An antibody approaching this site on a 2-oxoacid:acceptor oxidoreductase from unclassified Syntrophobacterales faced a mixed chemical problem. Hydrophobic helix side chains lay among charged residues and cysteine-rich loops, so covering the nonpolar surface also meant accommodating the polar groups around it.

The target sequence, possibly one domain of the enzyme, was: MGGNRGEILINEQFCKGCGFCVEFCPKDCLIIGNKLNTEGYQLPNFINEENCTACTICGRMCPESAIEVYKYISS

The starting antibody Fv was: VH: EVKLVESGGGLVQPGGSLTLSCATSGFTISNSFMYWVRQTPEKRLEWVAYIIGGGSYIYYSDAVKGRFTISRDNAKNTLFLQMSRLKSEDTAVYYCARFKLREGFYWGQGTSVTVSS VL: DVVMTQTPLSLPVSLGDQASISCRSSQSLLLGGYYNVLHWYLQKPGQSPKLLIYKASNRASGVPDRFSGSGSGTDFTLKISRVEAEDLGVYFCSQMLQPSSLTFGGGTKLEIK

The two are predicted to dock like this:
Amino acid sequence: MGGNRGEILINEQFCKGCGFCVEFCPKDCLIIGNKLNTEGYQLPNFINEENCTACTICGRMCPESAIEVYKYISS
Amino acid sequence: EVKLVESGGGLVQPGGSLTLSCATSGFTISNSFMYWVRQTPEKRLEWVAYIIGGGSYIYYSDAVKGRFTISRDNAKNTLFLQMSRLKSEDTAVYYCARFKLREGFYWGQGTSVTVSS
Amino acid sequence: DVVMTQTPLSLPVSLGDQASISCRSSQSLLLGGYYNVLHWYLQKPGQSPKLLIYKASNRASGVPDRFSGSGSGTDFTLKISRVEAEDLGVYFCSQMLQPSSLTFGGGTKLEIK
Repeated sequence: MGGNRGEILINEQFCKGCGFCVEFCPKDCLIIGNKLNTEGYQLPNFINEENCTACTICGRMCPESAIEVYKYISS
Repeated sequence: EVKLVESGGGLVQPGGSLTLSCATSGFTISNSFMYWVRQTPEKRLEWVAYIIGGGSYIYYSDAVKGRFTISRDNAKNTLFLQMSRLKSEDTAVYYCARFKLREGFYWGQGTSVTVSS
Repeated sequence: DVVMTQTPLSLPVSLGDQASISCRSSQSLLLGGYYNVLHWYLQKPGQSPKLLIYKASNRASGVPDRFSGSGSGTDFTLKISRVEAEDLGVYFCSQMLQPSSLTFGGGTKLEIK
């Protein structure tokens, strides 16, 4: 798997630390991170970015709609 | 070692209340997907309630919504199910369970709740 | 809700036989084109359910090679190549397309003829 085919944006203010995005990512592009948002919720980190395929599972699983998924159109 | 031990079950009359407890160890309850799942006398398995993440996501099945309350004490690694207005249909063995997608549910031993006149 | 249908309800076998249990779902369990959120559990008499197979085909830790899972989408099969006495009990499949949609099959009792 070369280069990024997608990426995500986590809106930190909306996230409430449920961990669904981490648990359901098939490419292990998310982990529970150490950073807290202003409400004190533990935020996910987007890692292994080259493995992301823009499958949208993390966005669809997020109950707060805190994750936007972007697909790269050209290589 | 992951360990879940339920307690608090018993015999109760319709309309009564019980609180179930689940003592956990070997994992961090505050960032785990924690469920109560019950097994009816007919051996059917039904989810009851779950709590996940930092505790901000709490959900109930339609059968128990408005009557049961799931909660947890992260410092004590303990999950609770407060049950009120109990019905005969609530008779079941209640399991505390931790879900991980790659491991499925890891179940406690269960605690029996009987709702009978 | 996603309905999970298991067949048969009861499966009498002799020790050493091959056993095959079917689980069908009312919706595809293939999440995002990547994996099936279908798990198999065995509940031995007097015990809680224990995981056998996760994501349709992956054996859980400590599960013997005689257990195998297959299938994708809506049709799934658990096979036991050579039934042993310790395999007797009730088998359940489950799905979790969403955490709030957790449902289980009705169970298959594997028992001695």

All structures and all shifts in binding described here came from computation, and none was checked by experiment. H: and L: mark the antibody's heavy and light chains, each numbered sequentially, while unprefixed residues belong to the target. The parent sequence was the best design at the time of each trial.

The first trial paired H:p.Tyr50Trp with L:p.Leu97Tyr and left predicted binding about the same. The larger indole packed against Phe20, which H:Tyr50 had only grazed, and L:Pro99 picked up Phe24. L:Tyr97 brushed Arg60 and Met61, hardly more than the leucine had done. The extra aromatic surface brought no net benefit, and the parent sequence stood.

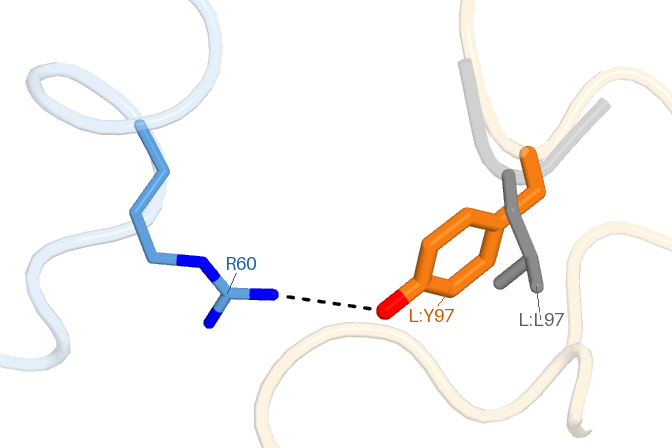
L:p.Leu97Tyr beside Arg60, with the old side chain gray, the new one orange and target residues blue. In every panel, a dashed line is a polar contact in that particular model; some don't hold up in repeat predictions, and the text doesn't count them.

H:p.Leu101Trp with L:p.Leu31Ile underperformed in silico. H:Leu101 had packed on Glu23 and Phe24 and hydrogen-bonded to Glu23 through its backbone, while L:Leu31 had covered Phe24, Ile57 and Met61. The variant could not be placed reliably. Both mutations kept hydrophobic character, suggesting a problem of shape, though either could have been responsible.

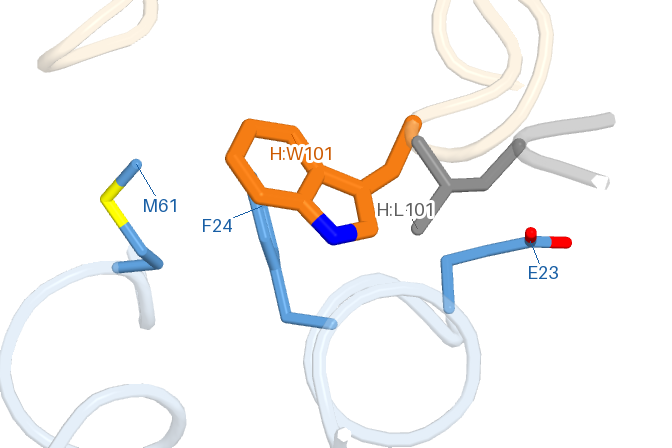
H:p.Leu101Trp with Glu23, Phe24 and Met61.

The combination of H:p.Phe33Leu, H:p.Tyr57Ser and H:p.Leu101Phe was predicted to bind more weakly. H:Phe33 had lain over Gly19, Phe20 and Glu23. H:Tyr57 had spanned Lys16, Cys18, Pro63 and Glu64, hydrogen-bonding to the last. Serine could hardly match that reach, but with three changes and no dependable model, the cause remained open.

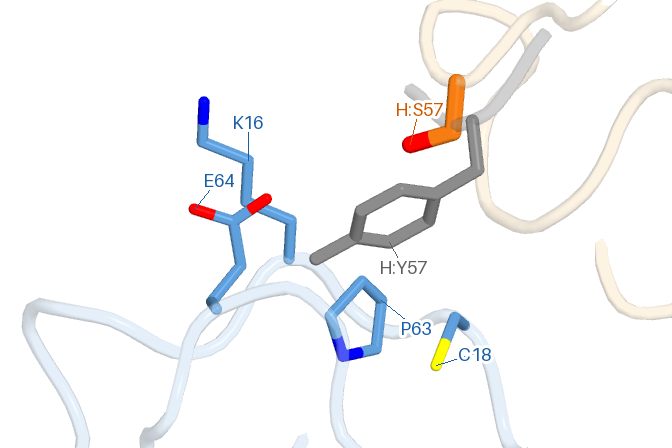
H:p.Tyr57Ser, laid onto the parent sequence's pose, with Lys16, Cys18, Pro63 and Glu64.

Tried alone, H:p.Leu101Val performed on a par with the parent sequence in silico and was not adopted. Valine kept both the packing on Glu23 and Phe24 and the backbone hydrogen bond. A smaller aliphatic residue apparently sufficed here.

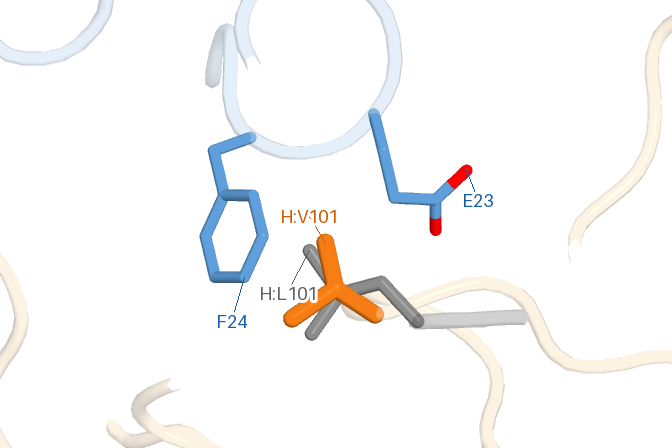
H:p.Leu101Val with Glu23 and Phe24.

Weaker binding was predicted for L:p.Pro99Leu. The proline had rested against Phe20, and the leucine variant had no well-defined binding mode. Proline both restrains the backbone and offers a compact ring to aromatic partners, and losing either property might have unsettled this light-chain loop.

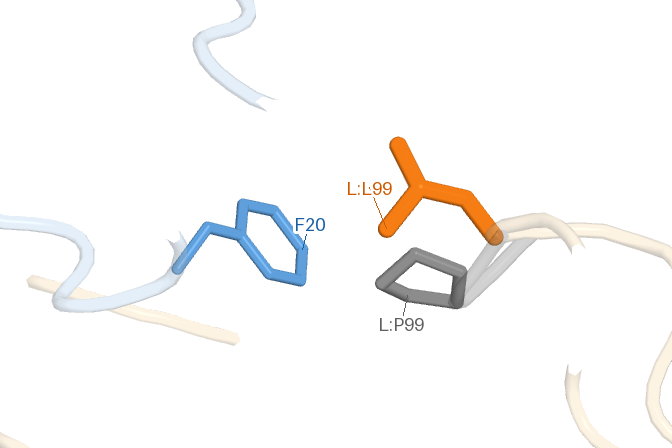
L:p.Pro99Leu beside Phe20.

H:p.Tyr50Met was predicted to bind more tightly and became the parent sequence. Tyrosine had just touched Phe20, whereas methionine made no consistent target contact. L:Pro99 gained Phe24, but it had also done so in the neutral trial containing H:Trp50, so the contacts did not explain the gain. Perhaps a flexible side chain let its neighbours settle better than either aromatic ring did.

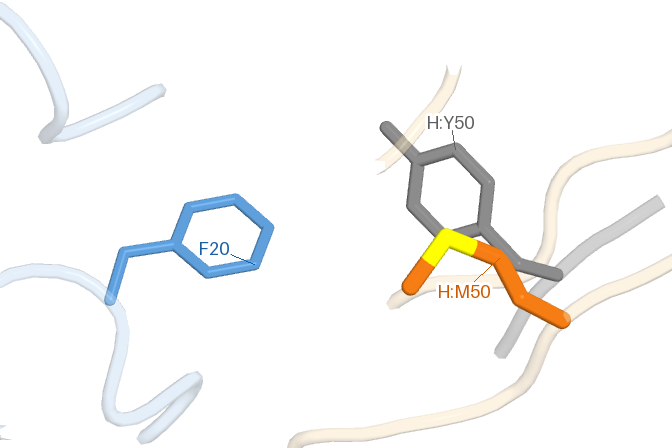
H:p.Tyr50Met near Phe20.

Together, H:p.Glu103Tyr and L:p.Gly32Tyr made little difference in silico and were set aside. H:103 stayed clear of the target. L:Tyr32 packed on Ile57, Arg60 and Met61, where glycine had only skimmed the first two. However, L:Tyr34 shifted to Ile57, giving up Pro26, Lys27 and its hydrogen bond to Thr53. Gains and losses may have cancelled.

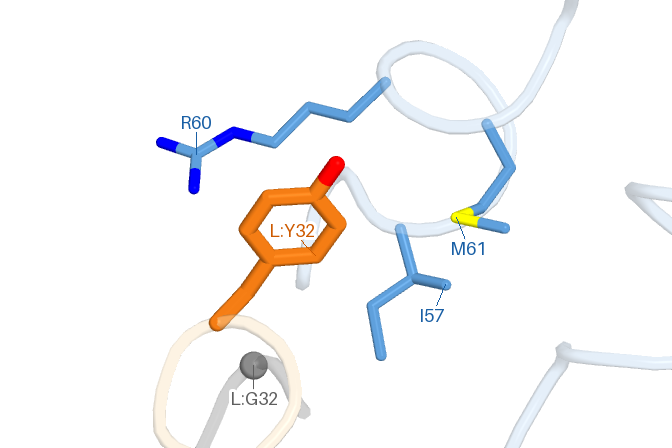
L:p.Gly32Tyr with Ile57, Arg60 and Met61.

The next trial, L:p.Leu31Asp, L:p.Tyr34His and L:p.Leu97Glu, underperformed in silico, and its placement was uncertain. L:Leu31 had packed on Phe24 and Ile57, and L:Leu97 had grazed Met61, so both new carboxylates risked costly desolvation beside nonpolar groups. Histidine might also have fallen short of the contacts L:Tyr34 made with Pro26, Lys27, Cys55 and Thr53. These effects could not be separated.

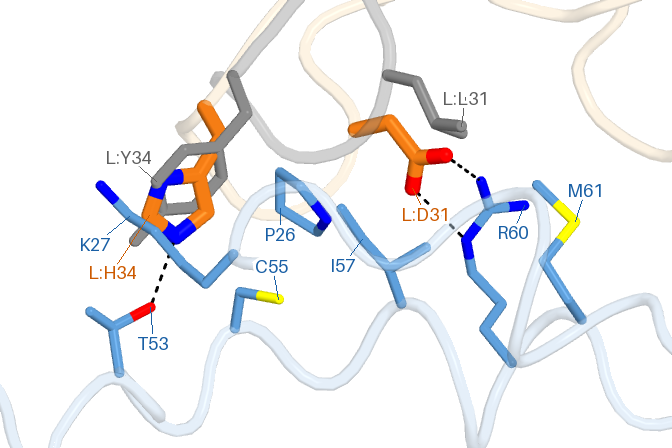
L:p.Tyr34His and L:p.Leu31Asp with Pro26, Lys27, Thr53, Cys55, Ile57, Arg60 and Met61.

With L:p.Gln98Gly, predicted binding was essentially unchanged, and the glutamine stayed. It had made no lasting contact, and glycine merely brushed Met61. H:Phe99 took up Phe24 as L:Pro99 released it, and L:Tyr35 reached Ile57, a rearrangement without evident advantage.

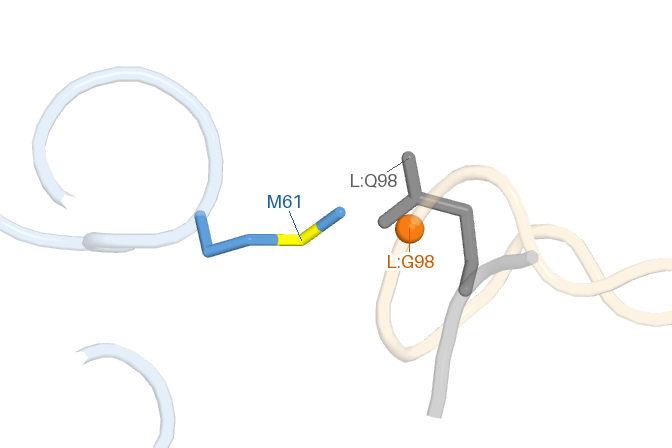
L:p.Gln98Gly beside Met61.

H:p.Lys100Tyr was predicted to bind more weakly. The lysine had formed a salt bridge with Glu23 in the starting design, but only grazed it in this parent sequence. That slight contact explained little, and the variant gave no trustworthy structure. Lost charge complementarity or a poorly accommodated ring were both plausible.

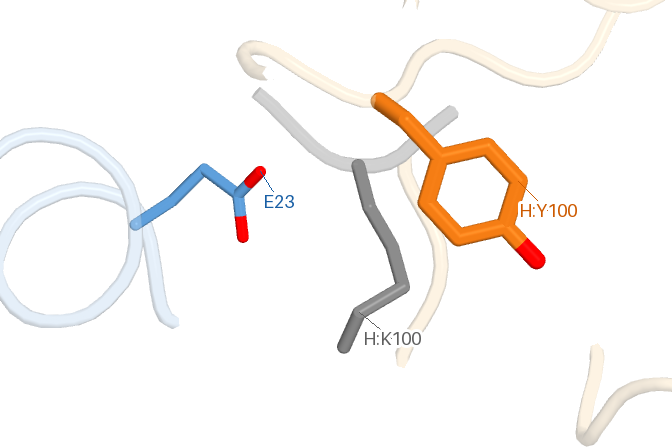
H:p.Lys100Tyr beside Glu23.

Combining H:p.Phe33Leu, H:p.Arg102Gly and L:p.Pro99Ser gave a design that underperformed by a wide margin in silico. The mutations removed the aromatic cover over Gly19, Phe20 and Glu23, the arginine's salt bridge to Asp28, and the proline ring against Phe20 and Phe24. No convincing complex emerged to show which mattered most.

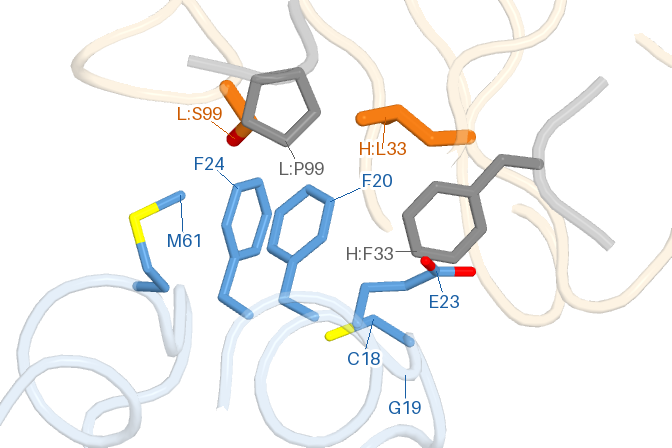
H:p.Phe33Leu and L:p.Pro99Ser with Cys18, Gly19, Phe20, Glu23, Phe24 and Met61.

H:p.Ser56Glu was predicted to bind about as well as the parent sequence, which was retained. Serine had hydrogen-bonded to the Lys16 backbone, while glutamate packed on and hydrogen-bonded to Tyr41. One polar anchor seemed to have been traded for another of similar worth.

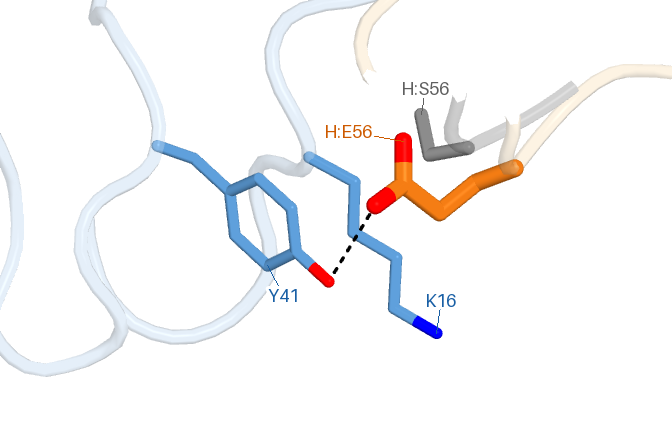
H:p.Ser56Glu with Lys16 and Tyr41.

For H:p.Arg102Val, L:p.Tyr35Phe and L:p.Pro99Tyr together, the prediction was much weaker binding, with the complex poorly determined. Valine could not pair with Asp28, and phenylalanine lacked the hydroxyl through which L:Tyr35 had bonded to the Phe24 backbone. Tyrosine also put a bulky ring where proline had met Phe20 and Phe24. Every replacement of L:Pro99 had accompanied a loss, although only leucine was tested alone.

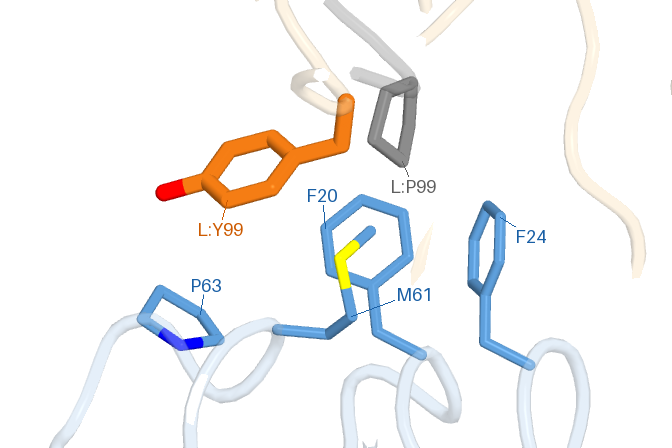
L:p.Pro99Tyr with Phe20, Phe24, Met61 and Pro63.

H:p.Ile52Ala with H:p.Tyr59Met outperformed the parent sequence by a wide margin in silico, and both were carried forward. Alanine kept isoleucine's contact with Phe20 but dropped Cys18. H:Met59 lightly touched Pro63, where tyrosine had made no stable contact. H:Met50 now packed on Phe20, H:Phe99 replaced L:Pro99 on Phe24, and L:Tyr35 reached Ile57. Reduced bulk may have let the surfaces seat more closely, though neither mutation could be credited alone.

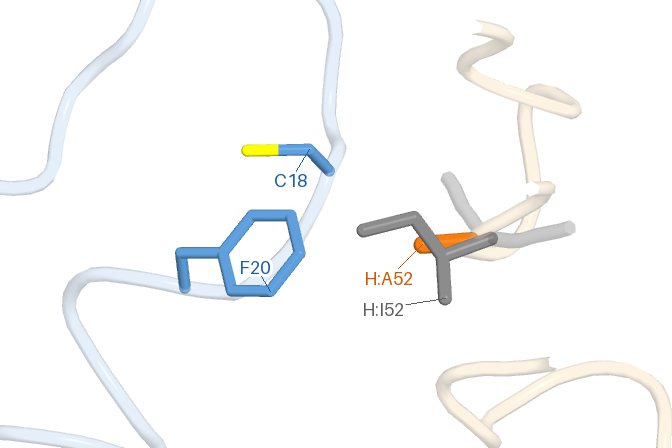
H:p.Ile52Ala with Cys18 and Phe20.

Tighter binding was predicted for H:p.Gly55Gln, L:p.Leu97Ile and L:p.Gln98Gly, and all three were kept. Where glycine had only skimmed Tyr41, H:Gln55 packed on it and hydrogen-bonded to the Gln42 backbone. L:Ile97 turned a glancing contact with Arg60 into packing and a backbone hydrogen bond. L:Gly98 brushed Met61 and gave up the bond to the Arg60 backbone that glutamine had made in this parent sequence. H:Met59 replaced H:Ala52 on Phe20, and L:Pro99 gained Pro63. Since L:p.Gln98Gly had been neutral earlier, the other two mutations were likelier contributors, although the background had changed.

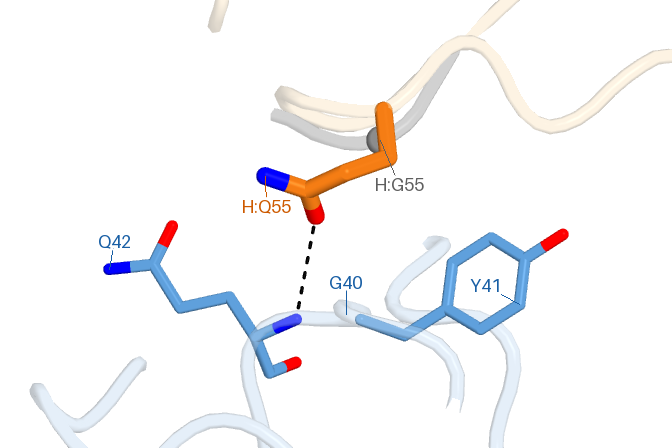
H:p.Gly55Gln with Gly40, Tyr41 and Gln42.

That design was the best overall, with a confidently modelled interface and much tighter predicted binding than the start. It carried H:p.Tyr50Met, H:p.Ile52Ala, H:p.Gly55Gln, H:p.Tyr59Met, L:p.Leu97Ile and L:p.Gln98Gly.

Its sequence was: VH: EVKLVESGGGLVQPGGSLTLSCATSGFTISNSFMYWVRQTPEKRLEWVAMIAGGQSYIMYSDAVKGRFTISRDNAKNTLFLQMSRLKSEDTAVYYCARFKLREGFYWGQGTSVTVSS VL: DVVMTQTPLSLPVSLGDQASISCRSSQSLLLGGYYNVLHWYLQKPGQSPKLLIYKASNRASGVPDRFSGSGSGTDFTLKISRVEAEDLGVYFCSQMIGPSSLTFGGGTKLEIK

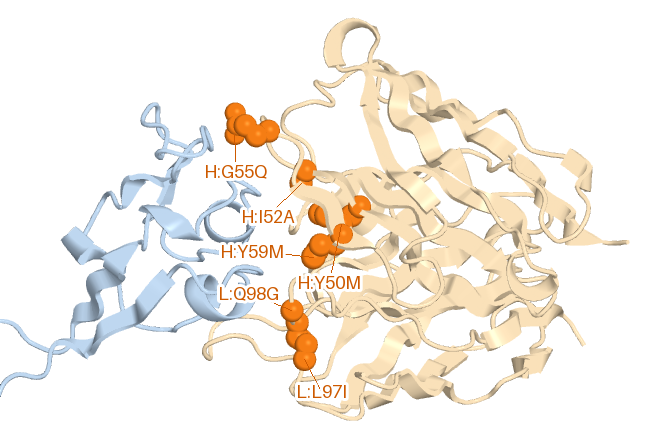
The whole final complex, with the target pale blue, the binder pale orange and side chains that differ from the start as orange spheres.

The predictions favored close nonpolar packing around Phe20 and Phe24. Phe20 was enclosed by aromatic H:Phe33, compact L:Pro99 and flexible methionines at H:50 and H:59, with a small residue nearby at H:52. Phe24 was covered by H:Phe99, L:Tyr35 and aliphatic residues at H:101, L:31 and L:37. Around this core, tyrosines at H:57, L:34 and L:35 combined packing with hydrogen bonds to Glu64, Thr53 and the Phe24 backbone. The best design also reached the Gln42 backbone with H:Gln55 and held Arg60 with L:Ile97.

The clearest changes to avoid were L:p.Pro99Leu and H:p.Lys100Tyr, each unfavorable in silico on its own. Aromatics at H:101, carboxylates at L:31 and L:97, and loss of H:Phe33, H:Arg102 or the anchoring tyrosines were disfavored only in combinations. Adding aromatic bulk brought no predicted gain, and the models favored side chains that fitted the hydrophobic core while leaving its polar rim hydrogen-bonded.